User: The target is a bacterial serine/threonine protein kinase, possibly just one domain of it: MDELQLQELIRKTNEELRPNLNLESVDPHNPVVINHYPTPWQKVGTGNYAAVFSHPEYEKVVVKIYAPGRDGFEEEKEVYERLGKHPAYSQCFYAENNCLILKRLKGITLYDSVNQGLKIPKQVIKDIDDALDYAREQGLFPHDVHGKNVMMWEGRGYVVDVSDFLKLESCSAWKNLKTAYYWLYRPILSPLNLKIPDLLLDGVRSSYRFSRSLLDFERK

The starting nanobody, numbered sequentially along its chain, is: QVQLVESGGGLVQTGGSLRLSCAASGRTFRRYVMGWFRQAPGKEREFVSSINGANGLEFYANSVKGRFTISRDNAKNTVYLQMNSLKAEDTAVYYCAARNPSLVLLSEESRVDYWGQGTQVTVSS

The two are predicted to dock like this:
Amino acid sequence: MDELQLQELIRKTNEELRPNLNLESVDPHNPVVINHYPTPWQKVGTGNYAAVFSHPEYEKVVVKIYAPGRDGFEEEKEVYERLGKHPAYSQCFYAENNCLILKRLKGITLYDSVNQGLKIPKQVIKDIDDALDYAREQGLFPHDVHGKNVMMWEGRGYVVDVSDFLKLESCSAWKNLKTAYYWLYRPILSPLNLKIPDLLLDGVRSSYRFSRSLLDFERK
Amino acid sequence: QVQLVESGGGLVQTGGSLRLSCAASGRTFRRYVMGWFRQAPGKEREFVSSINGANGLEFYANSVKGRFTISRDNAKNTVYLQMNSLKAEDTAVYYCAARNPSLVLLSEESRVDYWGQGTQVTVSS
């Protein structure tokens, strides 16, 4: 994306999307509600704090807008400033006025991969592990890294919802997932090509579920 | 507080090259979008190029695209502008500029937080 494209997308966001967007946080424990948004903008997804949109002329990026009265924007901005450019993370092109313009990531979550019986290569686990080490090197604290917050695309791993990476609380979500991968998935479920039911997957990860703002990646 | 010190200006013939440097002090380079503006005699100051300190995203004005290259050295908190294929219309005072935070555009002059003193570039035929 060049500067003219980014300037034009920022202008369209401020002049087309935001003035004609009706976005409410009715219940802080549930996704925000989009009551109205203008054409040709497309809804990509919602989380508890923000909604994500795309514009058909700018398919390689998404526009994330925080709901009025919800916090988290400044924290996510700080996280992306520290992460910079790294192949396992999205890239933030612009962050101002509760709006972020982010690189659109492709792929499928590890949650959906095991649910659908798709093979998860070791390289994906290594990529995510290395990405979390990189985040620590940048002064961040990887947090809430569970199966819906990690993805794969073409045999490579990605970390998607980084909004909690400034929390100092310990979180074992990735350690638990990595343990399950090496002790259950690889020796038993993968060789037998078994699918893991939603009920079992939801039970394992329900205690770590926070934000879903970037989980609405493009599905193929 | 950030202080910006430019260097590398001078006289060069049309078609020649120069490399400008801008050393920043006081803050980590990662926190800024940094770049260059220029002002020719009797003209308004105009955007030339910028580089994001956090992720290295580069922007160029159309008049310099393909001829100028911006780069950074994070260890030295220094931004470089390599100017190739110089033309008479490139004659100006070049100013280093910085804006906090790094995830914003530099191109609007009124939103620049810190300016350097400027360095003269003169392109003669």

Model: The structures and binding effects here are model predictions, so experiments might show something different.

User: What does L103F do in the binder's CDR3?

Model: L103 rests against the target's E81, C92 and A95, with a backbone-to-backbone hydrogen bond to A95. Predicted affinity is higher with phenylalanine, and this mutant becomes the running best. F103 keeps those contacts and also reaches target K77, Y80 and Y94, although binder R99 loses its salt bridge to target E96. The ring probably fills this partly aromatic site better than leucine does.

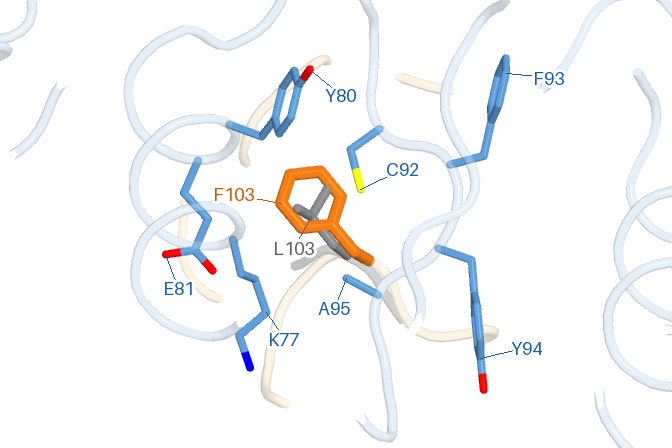
L103F beside target K77, Y80, E81 and Y94, with the old side chain gray, the new one orange and target residues blue. These views use one predicted model apiece and draw its polar contacts as dashes; the text counts only contacts that most of the models share.

User: What about R30K with R31N, in CDR1?

Model: R30 hydrogen-bonds to the backbone of target E81 and R82, while R31 forms salt bridges with target E78 and E81. The pair is computed to be unfavorable and is dropped. K30 has no lasting contact, and N31 only grazes E81. Removing a positive charge beside the glutamates is a plausible cause, though neither mutation is tested alone.

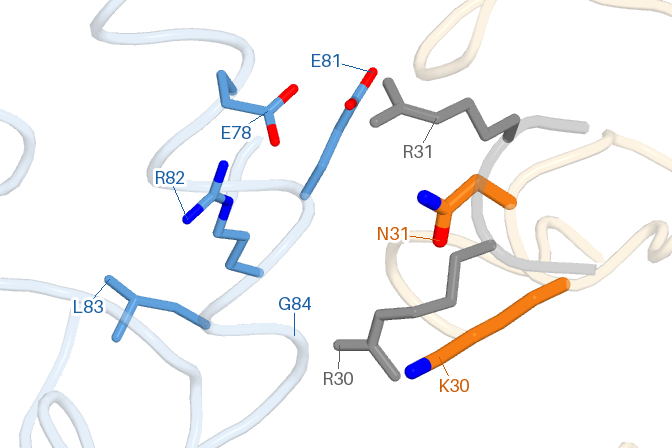
R30K and R31N near target E78, E81 and R82.

User: And Y32I, in the same loop?

Model: Y32 makes no stable contact with the target. Predicted affinity is lower for the mutant, so tyrosine stays. I32 makes none either, but contacts shift elsewhere: binder N55 loses target G84 and K85, and binder K65 loses a salt bridge to target D2, while R99 regains its own. Y32 may help shape the loops, though its contacts do not explain the result.

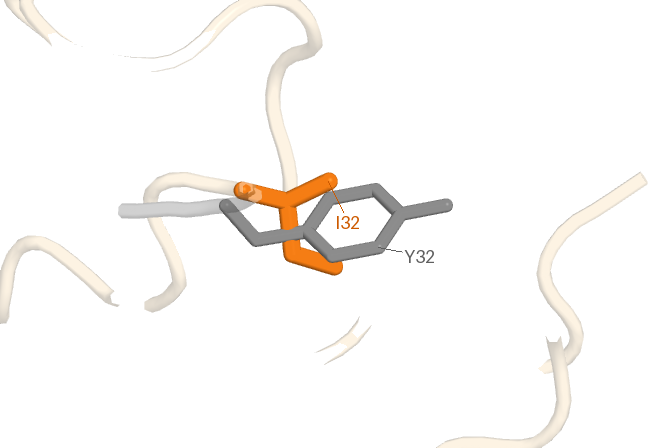
Y32I, with no target residue close enough to be drawn.

User: How does R30H with R99E fare?

Model: R30 bonds to the target backbone at E81 and R82, and R99, in CDR3, lies just within reach of target E96. This mutant is computed to be strongly unfavorable and is discarded. It cannot be placed reliably on the target, so its contacts are unknown. E99 might be repelled by E96, but the histidine could also contribute.

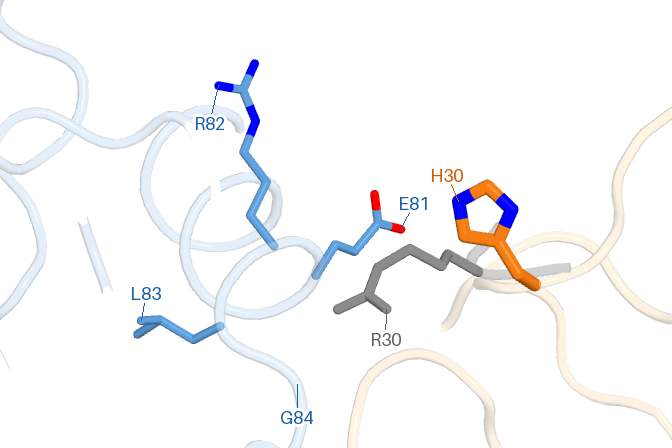
R30H, laid onto the earlier design's pose, near target E81 and R82.

User: What happens with A54S in CDR2?

Model: A54 sits against target E81. Predicted affinity is essentially unchanged, and the running best keeps alanine. S54 brushes target E81 and G84, while binder R30 loses its hydrogen bonds and R99 recovers its salt bridge with target E96. Serine is probably small enough to fit without adding anything useful.

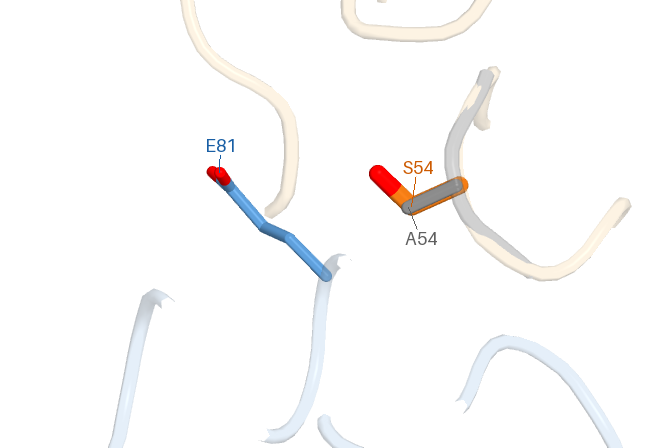
A54S next to target E81.

User: What if V33T is combined with F103T?

Model: V33, in CDR1, has no persistent target contact, whereas F103 lies among target K77, Y80, E81, C92, Y94 and A95. Predicted affinity is much lower, and neither mutation is kept. No dependable binding arrangement emerges. A small, polar threonine would probably leave much of the ring's site empty, although an effect of V33T cannot be excluded.

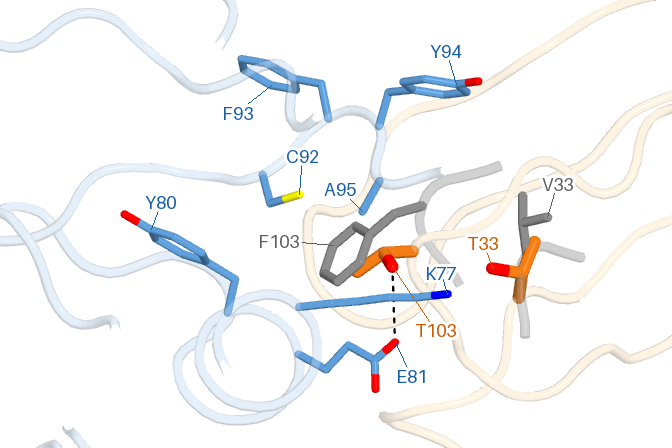
V33T and F103T, with target Y80, E81, Y94 and A95.

User: How about R30Y with F103Y?

Model: R30 bonds to the backbone of target E81 and R82, and F103 occupies the site by target Y80 and Y94. Together the tyrosines are computed to be highly unfavorable, so the running best stands. The mutant's position on the target is uncertain. The added hydroxyl at 103 may lack room or a hydrogen-bond partner, but R30Y could share the blame.

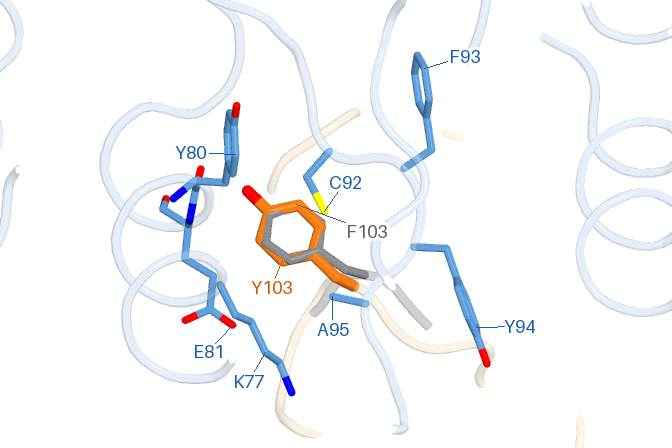
F103Y among target K77, Y80, C92 and Y94.

User: What does F103W do by itself?

Model: It replaces the same phenyl ring, which spans the target's K77, Y80 and E81 on a helix and Y94 and A95 on a strand. Tryptophan gives far lower predicted affinity, and F103 stays. There is no trustworthy complex to inspect, but here the loss belongs to a single mutation. Since phenylalanine outperforms both leucine and tryptophan, the site seems to welcome a ring only up to a certain size.

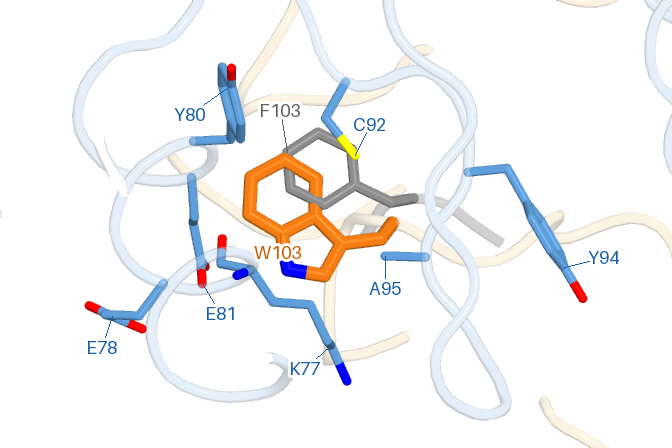
F103W with target K77, E78, Y80, E81 and Y94.

User: And A54Q?

Model: The alanine's methyl group meets target E81. Glutamine is computed to be very unfavorable and is not adopted. Q54 makes only glancing contact with target Y80, E81 and Q91. Binder R30 loses its hydrogen bonds, and framework residue F47 loses target E3. Given that serine is tolerated, the longer side chain may be nudging the binder out of position.

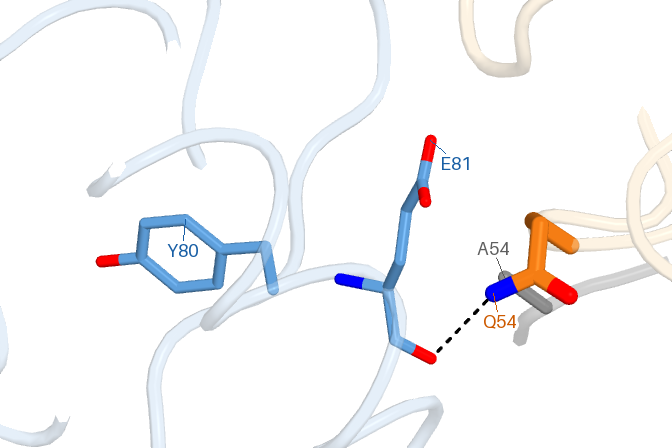
A54Q beside target Y80 and E81.

User: What comes of N55W with P101A?

Model: N55, in CDR2, lies against the target's loop residues G84, K85 and Q91 and hydrogen-bonds to the backbone of C92. P101, in CDR3, only skims target K77. Predicted affinity is higher, so both mutations join L103F in the running best.

W55 retains the asparagine's contacts and adds target F93, while A101 has no stable contact. Binder R99 and V104 engage target E96, and S102 sits more snugly against target E81, although R30's hydrogen bonds and A54's close contact are lost. The broad indole probably covers more target surface, but removing proline may also let CDR3 settle differently, so the credit cannot be assigned.

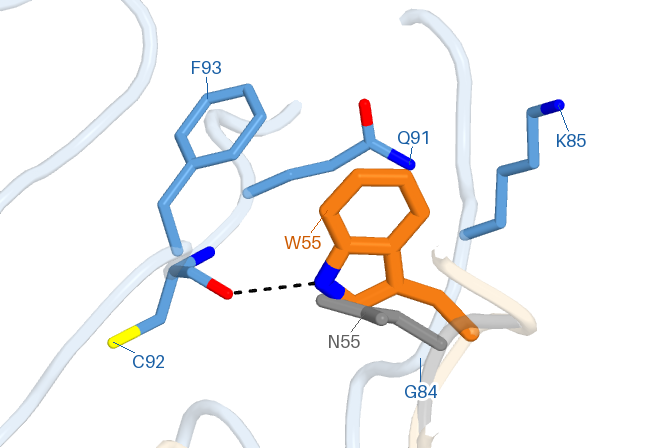
N55W with target G84, K85, Q91, C92 and F93.

User: What about S102F and V104I in CDR3?

Model: S102 nestles against target E81 and hydrogen-bonds to it, and V104 contacts target E96. Against the new running best, predicted affinity is far lower, and the pair is set aside. The mutant has no reliable placement. Phenylalanine removes the hydroxyl that suits a glutamate and may crowd the helix, though the isoleucine's share is unknown.

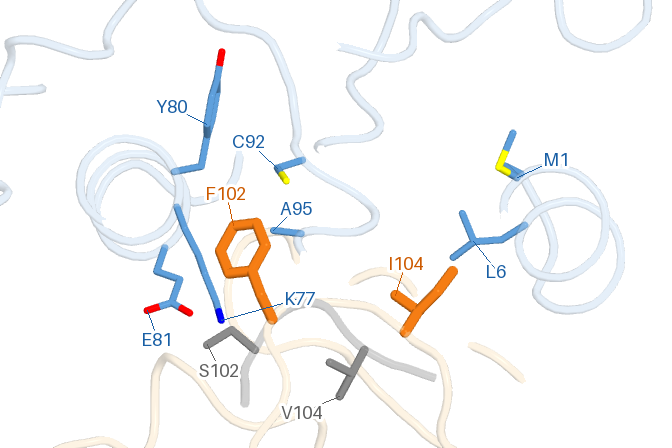
S102F and V104I, with target L6, K77, E81 and A95.

User: How does L57V with F103W turn out?

Model: L57, in CDR2, leans on target F93, and F103 still occupies its site by target Y80 and Y94. The combination is computed to be strongly unfavorable and is not carried forward. Its contacts cannot be read with confidence. F103W is already damaging alone in the earlier background and could account for this, so little can be concluded about valine.

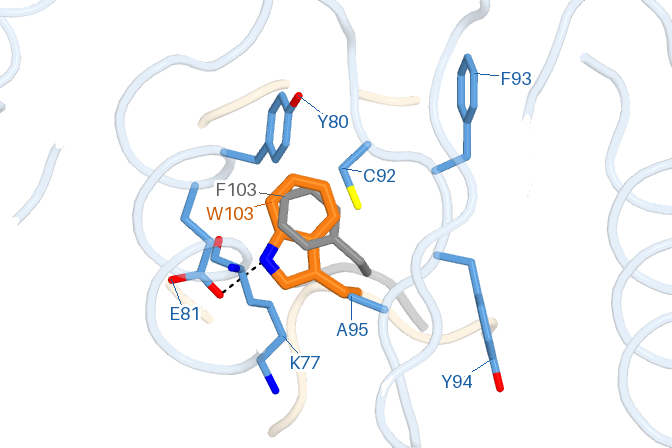
F103W among target Y80, E81, F93 and Y94.

User: What is the effect of L105N with S107R?

Model: Both CDR3 residues face the target's N-terminal helix, where L105 contacts L6, Q7 and I10, and S107 hydrogen-bonds to E3 and Q7. The mutant has much lower predicted affinity, leaving the running best unchanged. No well-defined complex results. Asparagine would put a polar amide against a hydrophobic patch, and arginine may be too long to replace serine's bonds. Either could be responsible.

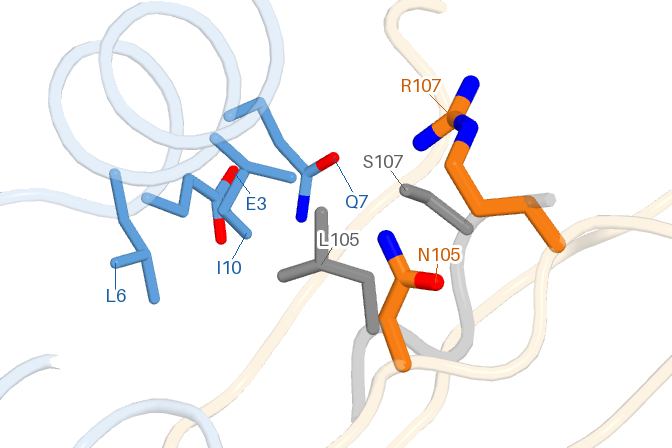
L105N and S107R beside target E3, L6, Q7 and I10.

User: And R31W together with S102G?

Model: R31 pairs with target E78 and E81, despite the target's positive R82 nearby, and S102 also bonds to E81. These mutations are computed to be very unfavorable, and both are dropped. How the mutant would sit is unclear. Losing both the charge and the hydroxyl probably deprives E81 of its polar partners, though the effects cannot be separated.

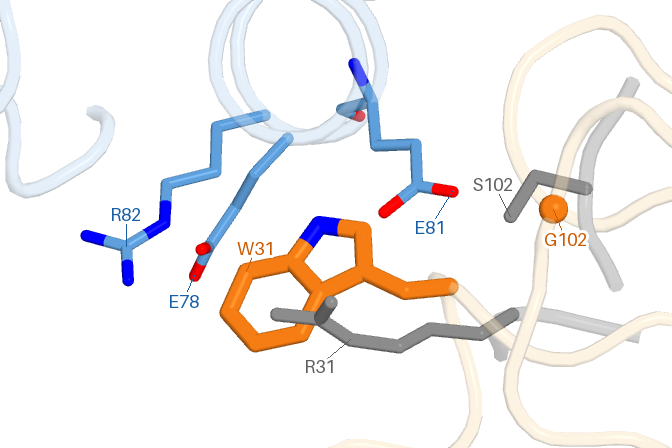
R31W and S102G near target E78, E81 and R82.

User: What does A54L do?

Model: In the running best, A54 only lightly meets target Y80, E81 and G84. With leucine, predicted affinity is far lower, so alanine remains. L54 makes firmer contact with E81, but neighboring W55 loses target F93. As with glutamine, extra bulk here seems to disturb contacts elsewhere, whether the side chain is polar or hydrophobic.

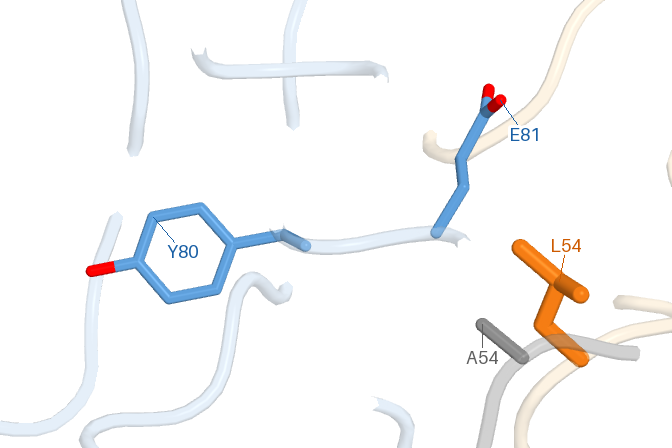
A54L next to target Y80 and E81.

User: Which design is best overall, and what does this target want from a binder?

Model: The best carries L103F, N55W and P101A, and its predicted affinity is much higher than that of the starting design: QVQLVESGGGLVQTGGSLRLSCAASGRTFRRYVMGWFRQAPGKEREFVSSINGAWGLEFYANSVKGRFTISRDNAKNTVYLQMNSLKAEDTAVYYCAARNASFVLLSEESRVDYWGQGTQVTVSS

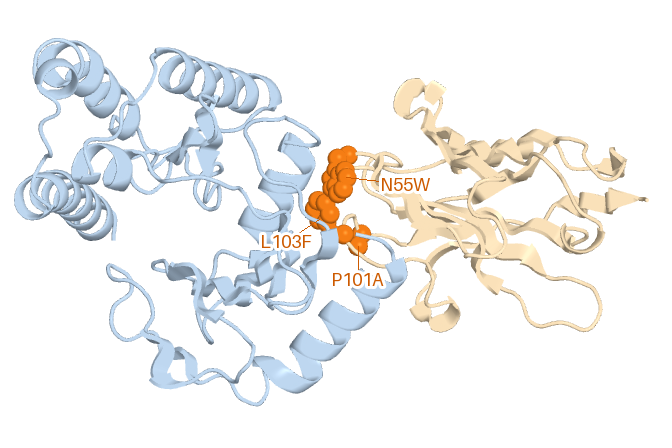
The whole final complex, with the target pale blue, the binder pale orange and the side chains that differ from the start as orange spheres.

The predictions favor phenylalanine at binder position 103, set among target K77, Y80 and Y94 with its backbone bonded to A95. This is the only gain traced to a single mutation. They also favor W55 across target G84, K85, Q91 and F93, at least in company with A101, and a small residue, alanine or serine, at 54.

Around these, the modelled interface meets the target's glutamates with positive charges and small hydrogen-bond donors: R31 for E78 and E81, R99 and R111 for E96, S102 for E81, and S107 for E3. The binder's hydrophobic F47, F59 and L105 cover the target's N-terminal end, and L57 meets its F93. Support for these positions comes only from contacts or paired mutations, so their individual weights are uncertain.

The predictions argue against tryptophan at 103 and, less directly, threonine or tyrosine there. They also disfavor bulky residues at 54, removing the polar partners of target E81, and exchanging binder Y32 for isoleucine, even though that tyrosine has no stable hold on the target.